The starting design was a helical minibinder of 93 residues, set against a DUF1330 domain-containing protein from Verrucomicrobiaceae.

Target sequence: MSLTAGDTSEKEASTKALKTESAAEQPEQKVQAKKPAYVIFTREKTLDQAELETYWKMVGASLEGHPMKVLSGYGPHEVLEGDKTEGVVIAEFPSMEAAKAWYDSPAYRAAREHRFKGAVYRGILVEATPAPQ

Starting binder: SFAEKVFNLSLEELLKFFDEMLKEVKELKKEYKKTGSPEIEEILMRIESLMYGLLIYLAQLSHARYKDDKEQQKLIEELMKRLNEIMAIFEEN

Predicted structure:
């Protein structure tokens, strides 16, 4: 397998599609690490289930090409203090800039219009405290 | 886009997609270990982001749309097992 030419049209088509989309976004990497950033969304109240389902499909698709890691994605939760919430997403990007690039991307801007109609959320973007190294 | 097509697959179609993706990620990871190719690294990173999007999507379907549908919840559990297998490959060094 070290040269993957043999295994063939499905794999090639899948990787080709991903390569084509990513070629429009050539990252210029500076090696020095930036501090990670966290995106925290809490869904306070569902307003329109159909709009929210549209958002779920669109936000998932909007992540392609954006280096998000999900640290917690609507897992079981307990509210220790304060008002109820329906669920929480905590995600990490490699930098504040990367998080804003996703949040302001055309794909996510389209998706979030459905979020606005579908639910009341609180959204916060915060930079990580520098880690001791 | 490719991601839009994936998110419009049925849950049954996603099972087949995950089986294919597991094979592809294994082979890409092996090639990356041999070559250090930046192009392969970028492809792997983009697949990883897609998998995280699918993780959130499936969790929300299970908790909302299918919360009272035991058959669909079982299917989502199978999907989550396969997604976890794929994600485990990204955790390998």
């Amino acid at each position: 397998m070290s040269l993957t030419a043999g295994d063939t049209s499905e794999k090639e088509a899948s990787t080709k599609a991903l390569k084509t989309e990513s070629a429009a976004e050539q990252p210029e990497q500076k090696v020095q690490a930036k501090k990670p950033a966290y995106v925290i969304f809490t869904r306070e109240k569902t307003l329109d289930q159909a709009e929210l389902e549209t958002y779920w499909k669109m936000v998932g698709a909007s992540l392609e090409g954006h280096p998000m890691k999900v640290l917690s994605g609507y897992g079981p939760h307990e509210v220790l203090e304060g008002d109820k919430t329906e669920g929480v997403v905590i995600a990490e990007f490699p930098s504040m800039e990367a998080a804003k690039a996703w949040y302001d991307s055309p794909a996510y801007r389209a998706a979030r219009e459905h979020r606005f109609k579908g639910a009341v959320y609180r959204g916060i973007l915060v930079e990580a405290t520098p880690a001791p190294q | 886009s490719f991601a839009e097509k994936v998110f419009n697959l049925s849950l049954e179609e996603l099972l087949k997609f995950f089986d294919e993706m597991l094979k592809e990620v294994k082979e890409l990871k092996k090639e990356y270990k041999k070559t250090g190719s930046p192009e392969i690294e970028e492809i792997l990173m983009r697949i990883e982001s897609l998998m995280y999007g699918l993780l959130i999507y499936l969790a929300q379907l299970s908790h909302a749309r299918y919360k009272d549908d035991k058959e669909q919840q079982k299917l989502i559990e199978e999907l989550m097992k396969r997604l976890n297998e794929i994600m485990a490959i990204f955790e390998e060094n």

All structures here were computed, and each outcome reflects how a model rated the predicted interface, not a measurement.

The binder's third helix made most of the contacts. At one end, its Glu42, Ile43, Arg46 and Ile47 met the target's N-terminal region. In the middle, Ser49 hydrogen-bonded to the backbone of target His66, while Tyr52 and Ile56 lay against target Val70. Farther along, binder Tyr57, Gln60 and Leu61 gathered around target Trp56, and Arg65 formed a salt bridge with target Glu53. From the first helix, Ala3 and Phe7 rested on the target between Lys57 and Glu64.

Each step made substitutions in the best binder so far, called the reference, which was initially this design.

## Step 1: Positions 34 and 43

K34G with I43D ranked about level with the reference. Binder position 34, in the second helix, had no lasting target contact either way. Ile43 had leaned on target Lys19, and the aspartate, despite its complementary charge, found no stable partner in the shifted pose.

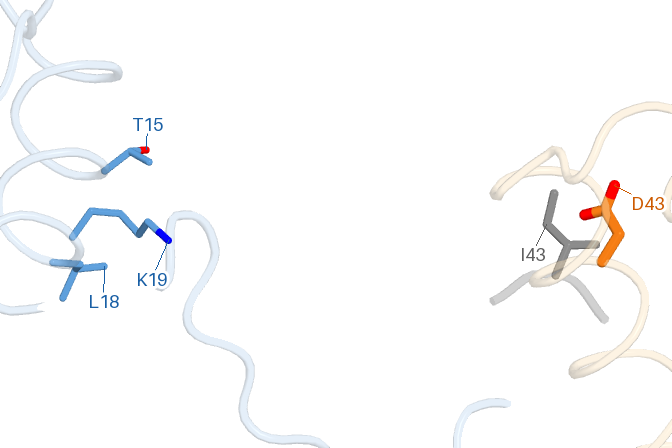
I43D near target Thr15, Leu18 and Lys19, with the old side chain gray, the new one orange and target residues blue. These views use one predicted model apiece and draw its polar contacts as dashes; the text follows the consensus of the predictions, so the two can differ.

## Step 2: Positions 24 and 59

The predicted effect of E24V and A59Q was neutral. Valine gave up the contact that binder Glu24 had made with target Thr15, and Gln59 only grazed target Gly73 and Tyr74. Binder Gln60 also lost its hydrogen bond to target Arg43, at no evident net cost.

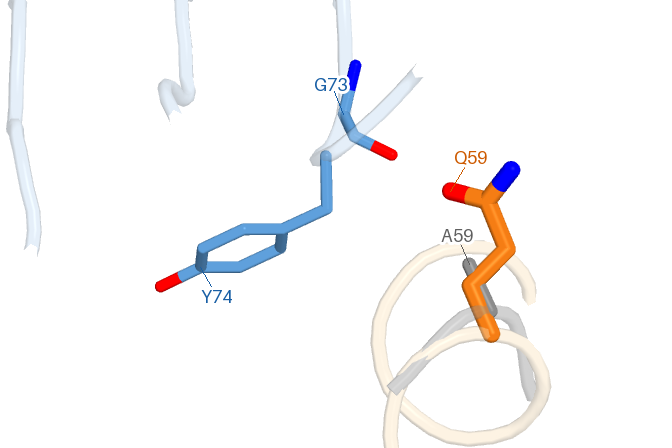
A59Q beside target Gly73 and Tyr74.

## Step 3: Positions 24 and 56

E24L and I56Y left the ranking essentially unchanged. Binder position 24 again let go of target Thr15. The larger tyrosine at 56 traded target Val70 and Tyr74 for Trp56, Val59 and Val89 as the pose moved, apparently exchanging one hydrophobic footing for a comparable one.

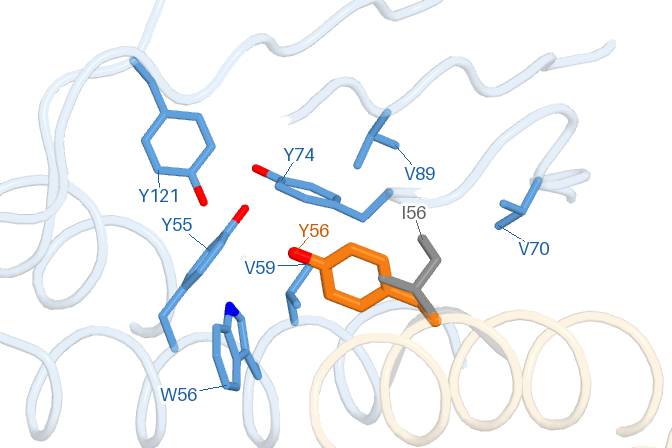
I56Y among target Trp56, Val59, Val70, Tyr74 and Val89.

## Step 4: Positions 1 and 27

With S1K and E27D, the design came out roughly even. Binder Ser1 had merely brushed target Glu21 and Glu64, and lysine formed no lasting pair with either. Position 27, in the second helix, stayed out of the interface.

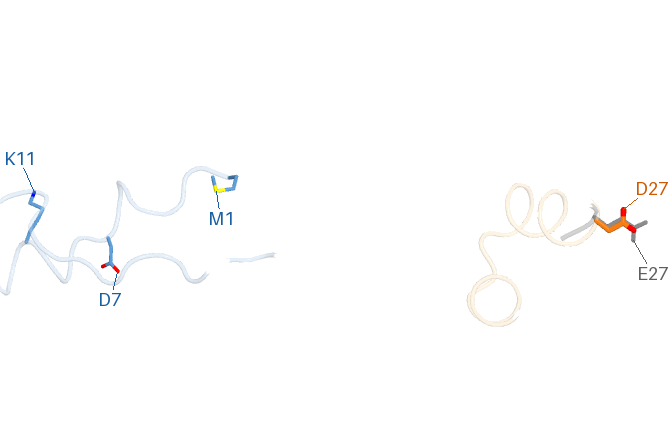
E27D with target Met1, Asp7 and Lys11.

## Step 5: Positions 24 and 52

E24D and Y52N ranked higher, and this variant became the reference. Binder Tyr52 had lain against target Lys69 and Val70, whereas asparagine hydrogen-bonded to the backbone of Met68 and Val70. A short amide can both donate and accept hydrogen bonds, which suits exposed backbone where a loop enters a strand. Binder Leu55 also settled onto target Val70, and His63 onto Tyr74. Asp24 only skimmed target Lys11, so Asn52 was the likelier cause, though it was not tested alone.

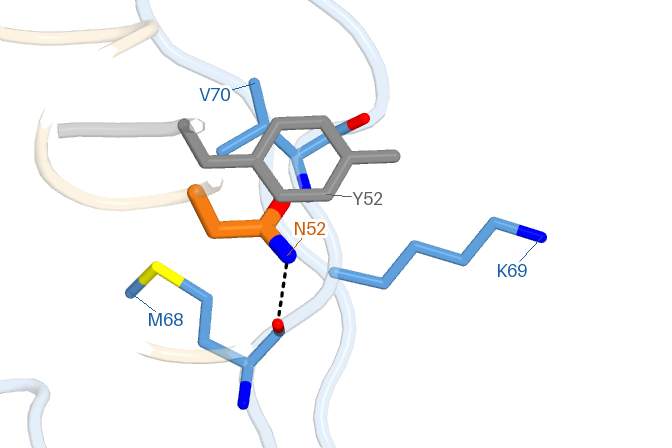
Y52N alongside target Met68, Lys69 and Val70.

## Step 6: Positions 4 and 17

E4D with F17M made no appreciable difference to the prediction. Both acidic residues at binder position 4 just grazed target Ala61, and neither hydrophobic residue at 17 held a target contact.

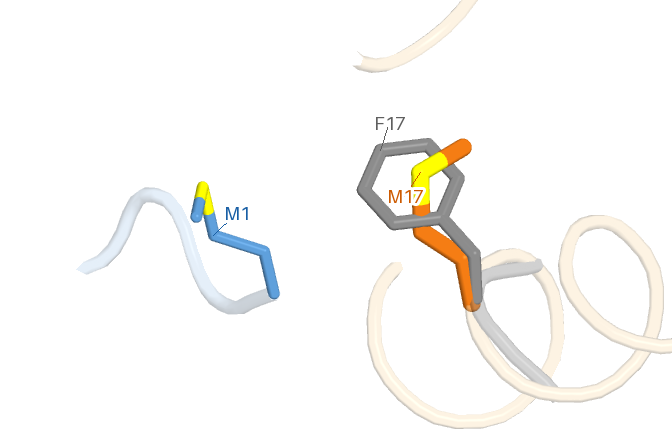
F17M with target Met1, the old binder overlaid on the new pose.

## Step 7: Positions 28 and 53

L28Q and G53N ranked far lower. Binder Gly53 had sat lightly against target Gly60 and Leu63, and asparagine put a side chain onto Leu63. Binder Ser49 lost its contacts with target Glu64 and the His66 backbone, and Phe7 left target Ala61. Crowding between the helices is a plausible explanation, although Gln28, which made no target contact, may have disturbed the binder's own packing.

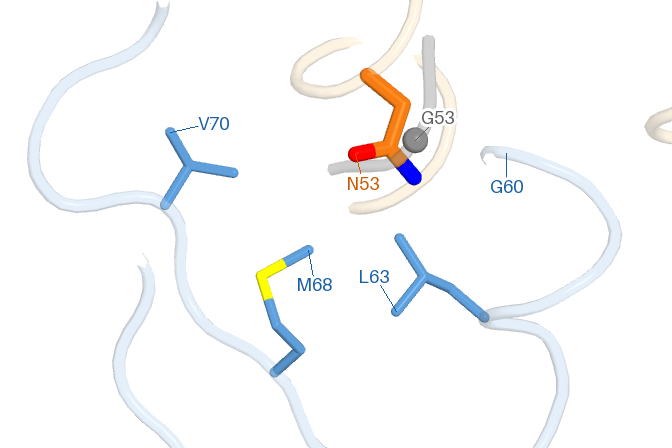
G53N near target Gly60, Leu63, Met68 and Val70.

## Step 8: Positions 45 and 50

M45F and L50I came out far ahead in the prediction and were both carried forward. Neither third-helix position had held a steady target contact before. Now Phe45 covered target Gly65, His66 and Pro67, and Ile50 rested against Glu64. Between them, binder Ser49 exchanged its hydrogen bond to the target's His66 backbone for bonds to the backbone of Leu63 and Gly65. A flat aromatic ring suits the exposed surface of glycine and proline, and the pair seemed to seat this loop more closely, though their shares could not be separated.

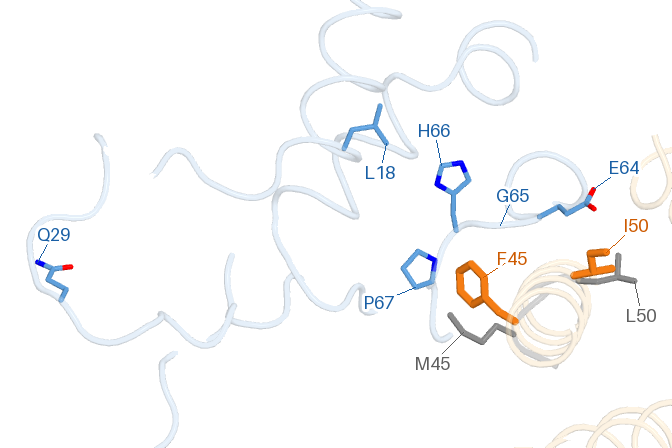
M45F and L50I around target Glu64, Gly65, His66 and Pro67.

## Step 9: Positions 2 and 61

The ranking held about steady with F2Y and L61A. Binder position 2 lost only a glancing touch on target Glu64, and Ala61 still reached target Trp56. As the pose shifted, binder Arg65 moved against that tryptophan and Gln60 switched its hydrogen bond to it from target Arg43, perhaps compensating for the smaller side chain.

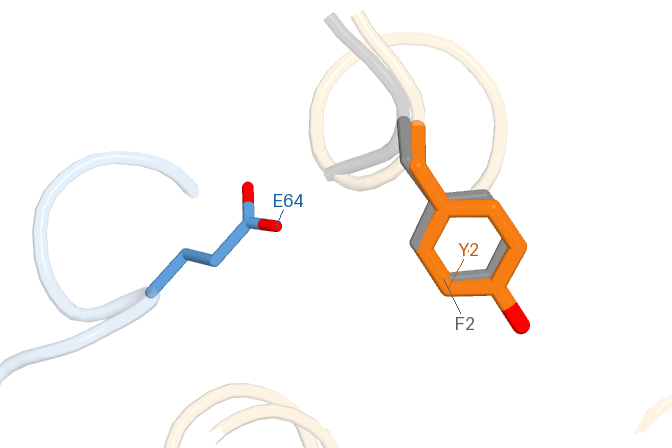
F2Y near target Glu64.

## Step 10: Positions 7 and 52

F7L with N52K had a strongly negative predicted effect. The model could not place this binder reliably, so no new contacts could be read. In the reference, binder Phe7 had covered target Lys57, Gly60 and Ala61, and Asn52 had bonded to the backbone of target Met68 and Val70. Leucine lacks the broad ring and lysine lacks the short amide, so either could have contributed.

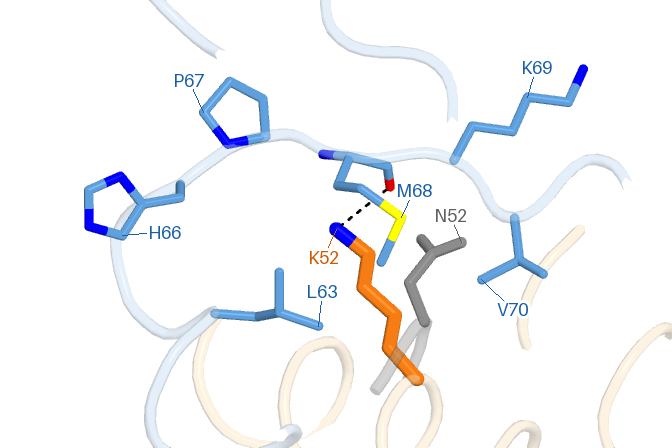
N52K with target Leu63 and the stretch from His66 to Val70.

## Step 11: Positions 53 and 55

G53V and L55M fell far behind in the prediction. Binder Val53 pressed on target Val59, Gly60 and Leu63, while Met55 lost the leucine's contact with target Val70. The pose shifted, and binder Ser49 lost its bond to the target's Leu63 backbone. Together with step 7, this suggested that position 53 had little room for a side chain, polar or hydrophobic, although both tests included a second substitution.

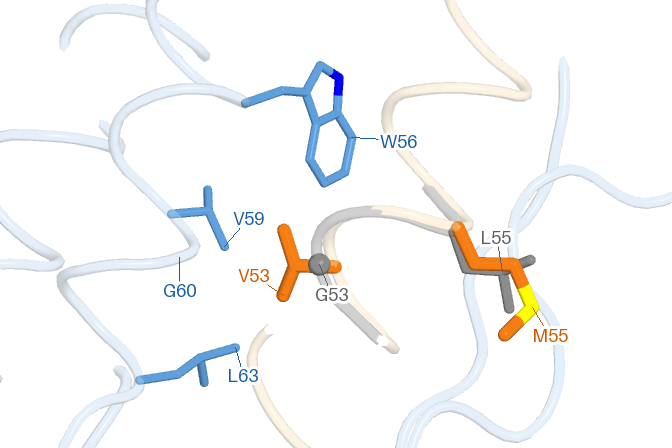
G53V and L55M with target Trp56, Val59, Gly60 and Leu63, the old binder overlaid on the new pose.

## Step 12: Positions 59 and 65

A59G with R65K ranked better and became the reference. Binder Lys65 kept the salt bridge to target Glu53 and added contact with Trp56, whose ring offers a good surface for a lysine's hydrocarbon chain. Gly59 only skimmed target Gly73 and Tyr74, but in the shifted pose binder His63 reached target Gly75 and Pro76. Removing the methyl group may have allowed that approach, though either substitution could have driven the gain.

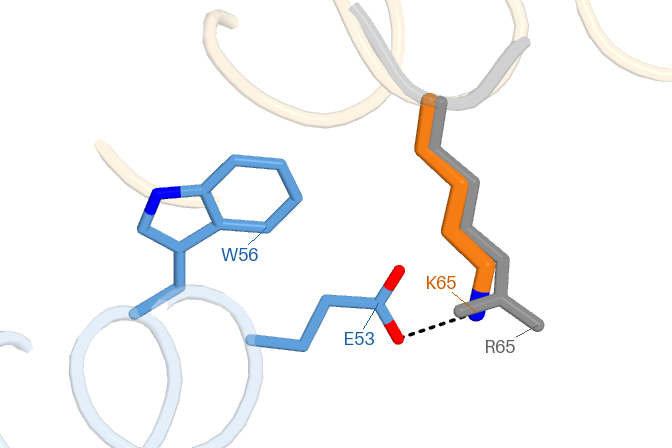
R65K beside target Glu53 and Trp56, the old binder overlaid on the new pose.

## Step 13: Positions 52 and 60

N52Y and Q60E ranked worse. Restoring binder Tyr52 brought back packing on target Lys69 and Val70 but removed both backbone hydrogen bonds. Glu60 stayed against target Trp56 and Tyr74 without the glutamine's hydrogen bond to Trp56. New contacts with target Ala13 and Thr15 evidently did not offset these polar losses.

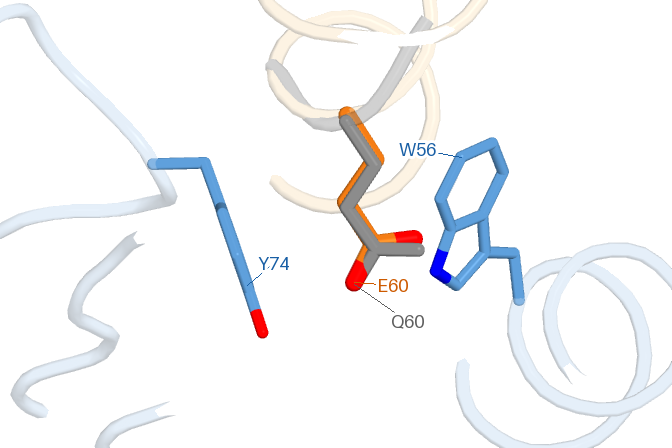
Q60E next to target Trp56 and Tyr74.

## Step 14: Positions 42 and 55

E42Y with L55I had essentially no predicted effect. Binder position 42 was clear of the target before and after, and Ile55 met target Val70 as leucine had. Binder Ser49 lost its bond to the target's Leu63 backbone, so that bond alone did not appear decisive.

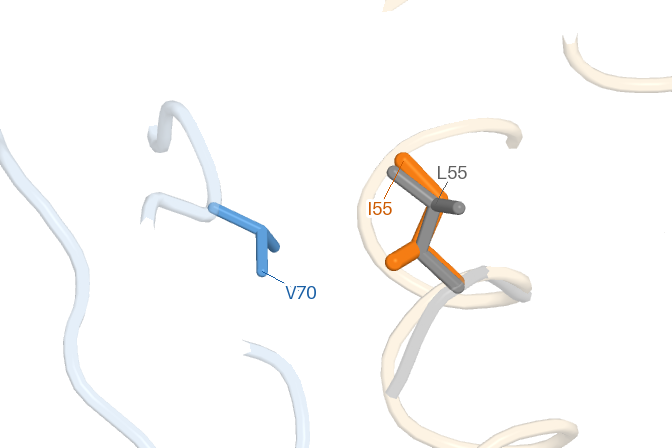
L55I against target Val70.

## Step 15: Positions 50 and 65

Two reversions, I50L and K65R, came out behind the reference. Binder Leu50 scarcely reached target Glu64, and Ser49 lost its bond to the Leu63 backbone. Arg65 kept the lysine's contacts with target Glu53 and Trp56, but binder His63 left target Gly75 and Pro76. With the salt bridge intact, the decline more likely reflected side-chain shape and the altered pose than charge.

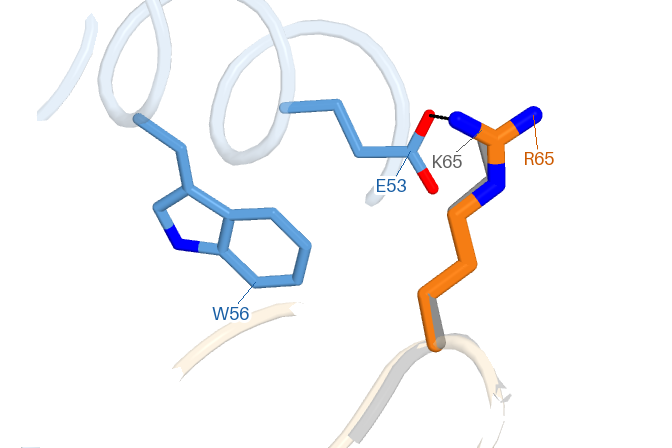
K65R beside target Glu53 and Trp56.

## Step 16: Positions 60 and 90

Q60E and F90L ranked on a par with the reference. Binder position 90, in the fourth helix, made no target contact. This time Glu60 replaced the hydrogen bond to target Trp56 with a salt bridge to Arg43, while binder His63 slipped off target Gly75 and Pro76. This tolerance of glutamate pointed toward Tyr52 as the liability in step 13, with the caveat that the salt bridge had not formed there.

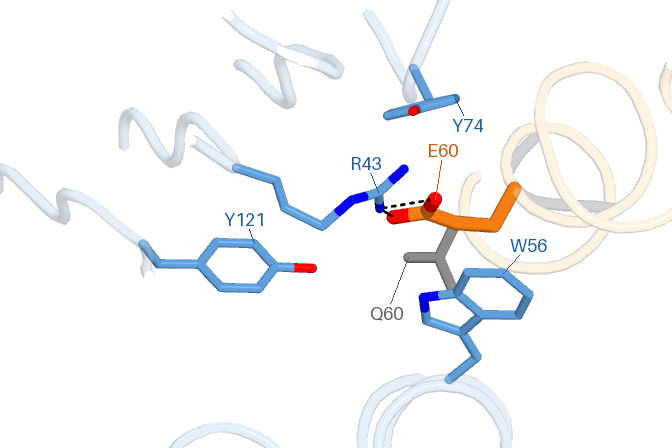
Q60E among target Arg43, Trp56, Tyr74 and Tyr121.

## Step 17: Positions 3 and 7

The predicted effect of A3E and F7H was sharply negative. Binder Ala3 had fitted against target Ala61 and Glu64; glutamate moved to Gly60 and Ala61, possibly repelled by Glu64. His7 kept only target Lys57, abandoning Gly60 and Ala61. The third helix suffered too, as binder Ile50, Tyr57 and Leu61 each lost a contact. Polar groups probably suited this flat glycine and alanine patch poorly.

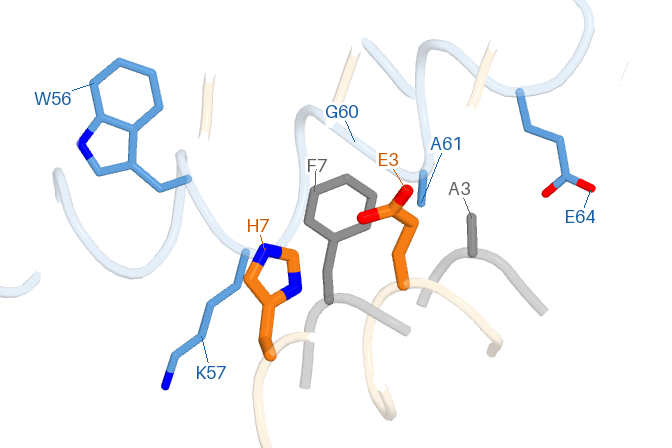
A3E and F7H along target Trp56, Lys57, Gly60, Ala61 and Glu64.

## Step 18: Positions 28 and 55

L28M with L55F came out neither ahead nor behind. Binder position 28 remained off the interface, and Phe55 kept the contact with target Val70, while Asn52 moved its packing from Val70 to Met68. The larger ring was accommodated without an apparent advantage.

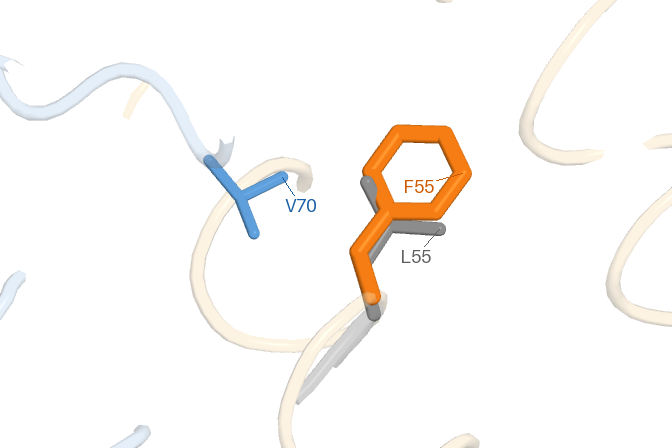
L55F against target Val70.

## Step 19: Positions 21 and 39

M21V and E39A ranked much like the reference. Binder Val21 brushed target Thr15, and Ala39 gave up a faint contact with target Lys19. Additional contacts with target Ala13 and Thr15, including a hydrogen bond from binder Asp24, brought no net gain.

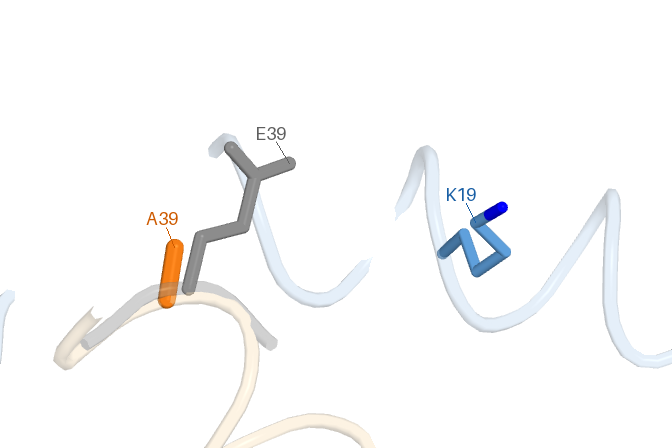
E39A near target Lys19.

## The best design and what the target favors

The best design was the reference from step 12, carrying E24D, M45F, L50I, Y52N, A59G and R65K. It ranked far higher than the start, and its interface was predicted with confidence.

Final binder: SFAEKVFNLSLEELLKFFDEMLKDVKELKKEYKKTGSPEIEEILFRIESIMNGLLIYLGQLSHAKYKDDKEQQKLIEELMKRLNEIMAIFEEN

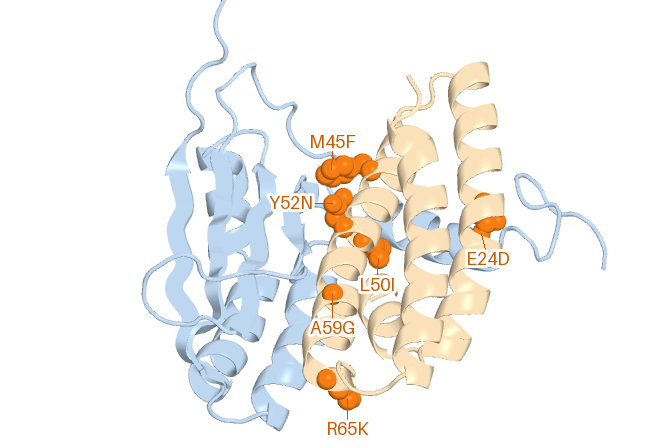
The whole final complex, with the target pale blue, the binder pale orange and side chains that differ from the start as orange spheres.

The predictions favored a third helix fitted closely to the target from Leu63 to Val70. On the binder, that meant an aromatic ring at 45 over target Gly65 to Pro67, isoleucine at 50 against Glu64, and short polar side chains at 49 and 52 to bond with exposed backbone. Leucine, isoleucine or phenylalanine served at binder position 55, beside target Val70.

Around target Trp56 and Tyr74, the favored binder had hydrophobic packing from positions 56, 57 and 61, with glutamine or glutamate at 60. Lysine at 65 paired with target Glu53, and glycine at 59 accompanied the reach of His63 to target Pro76. In the first helix, small Ala3 and aromatic Phe7 covered the surface around target Gly60 and Ala61.

The predictions disfavored a side chain at binder position 53, tyrosine or lysine at 52, replacing Phe7, and a charge at 3, although all of these were tested in pairs. Changing contacts with the target's N-terminal region offered little by itself.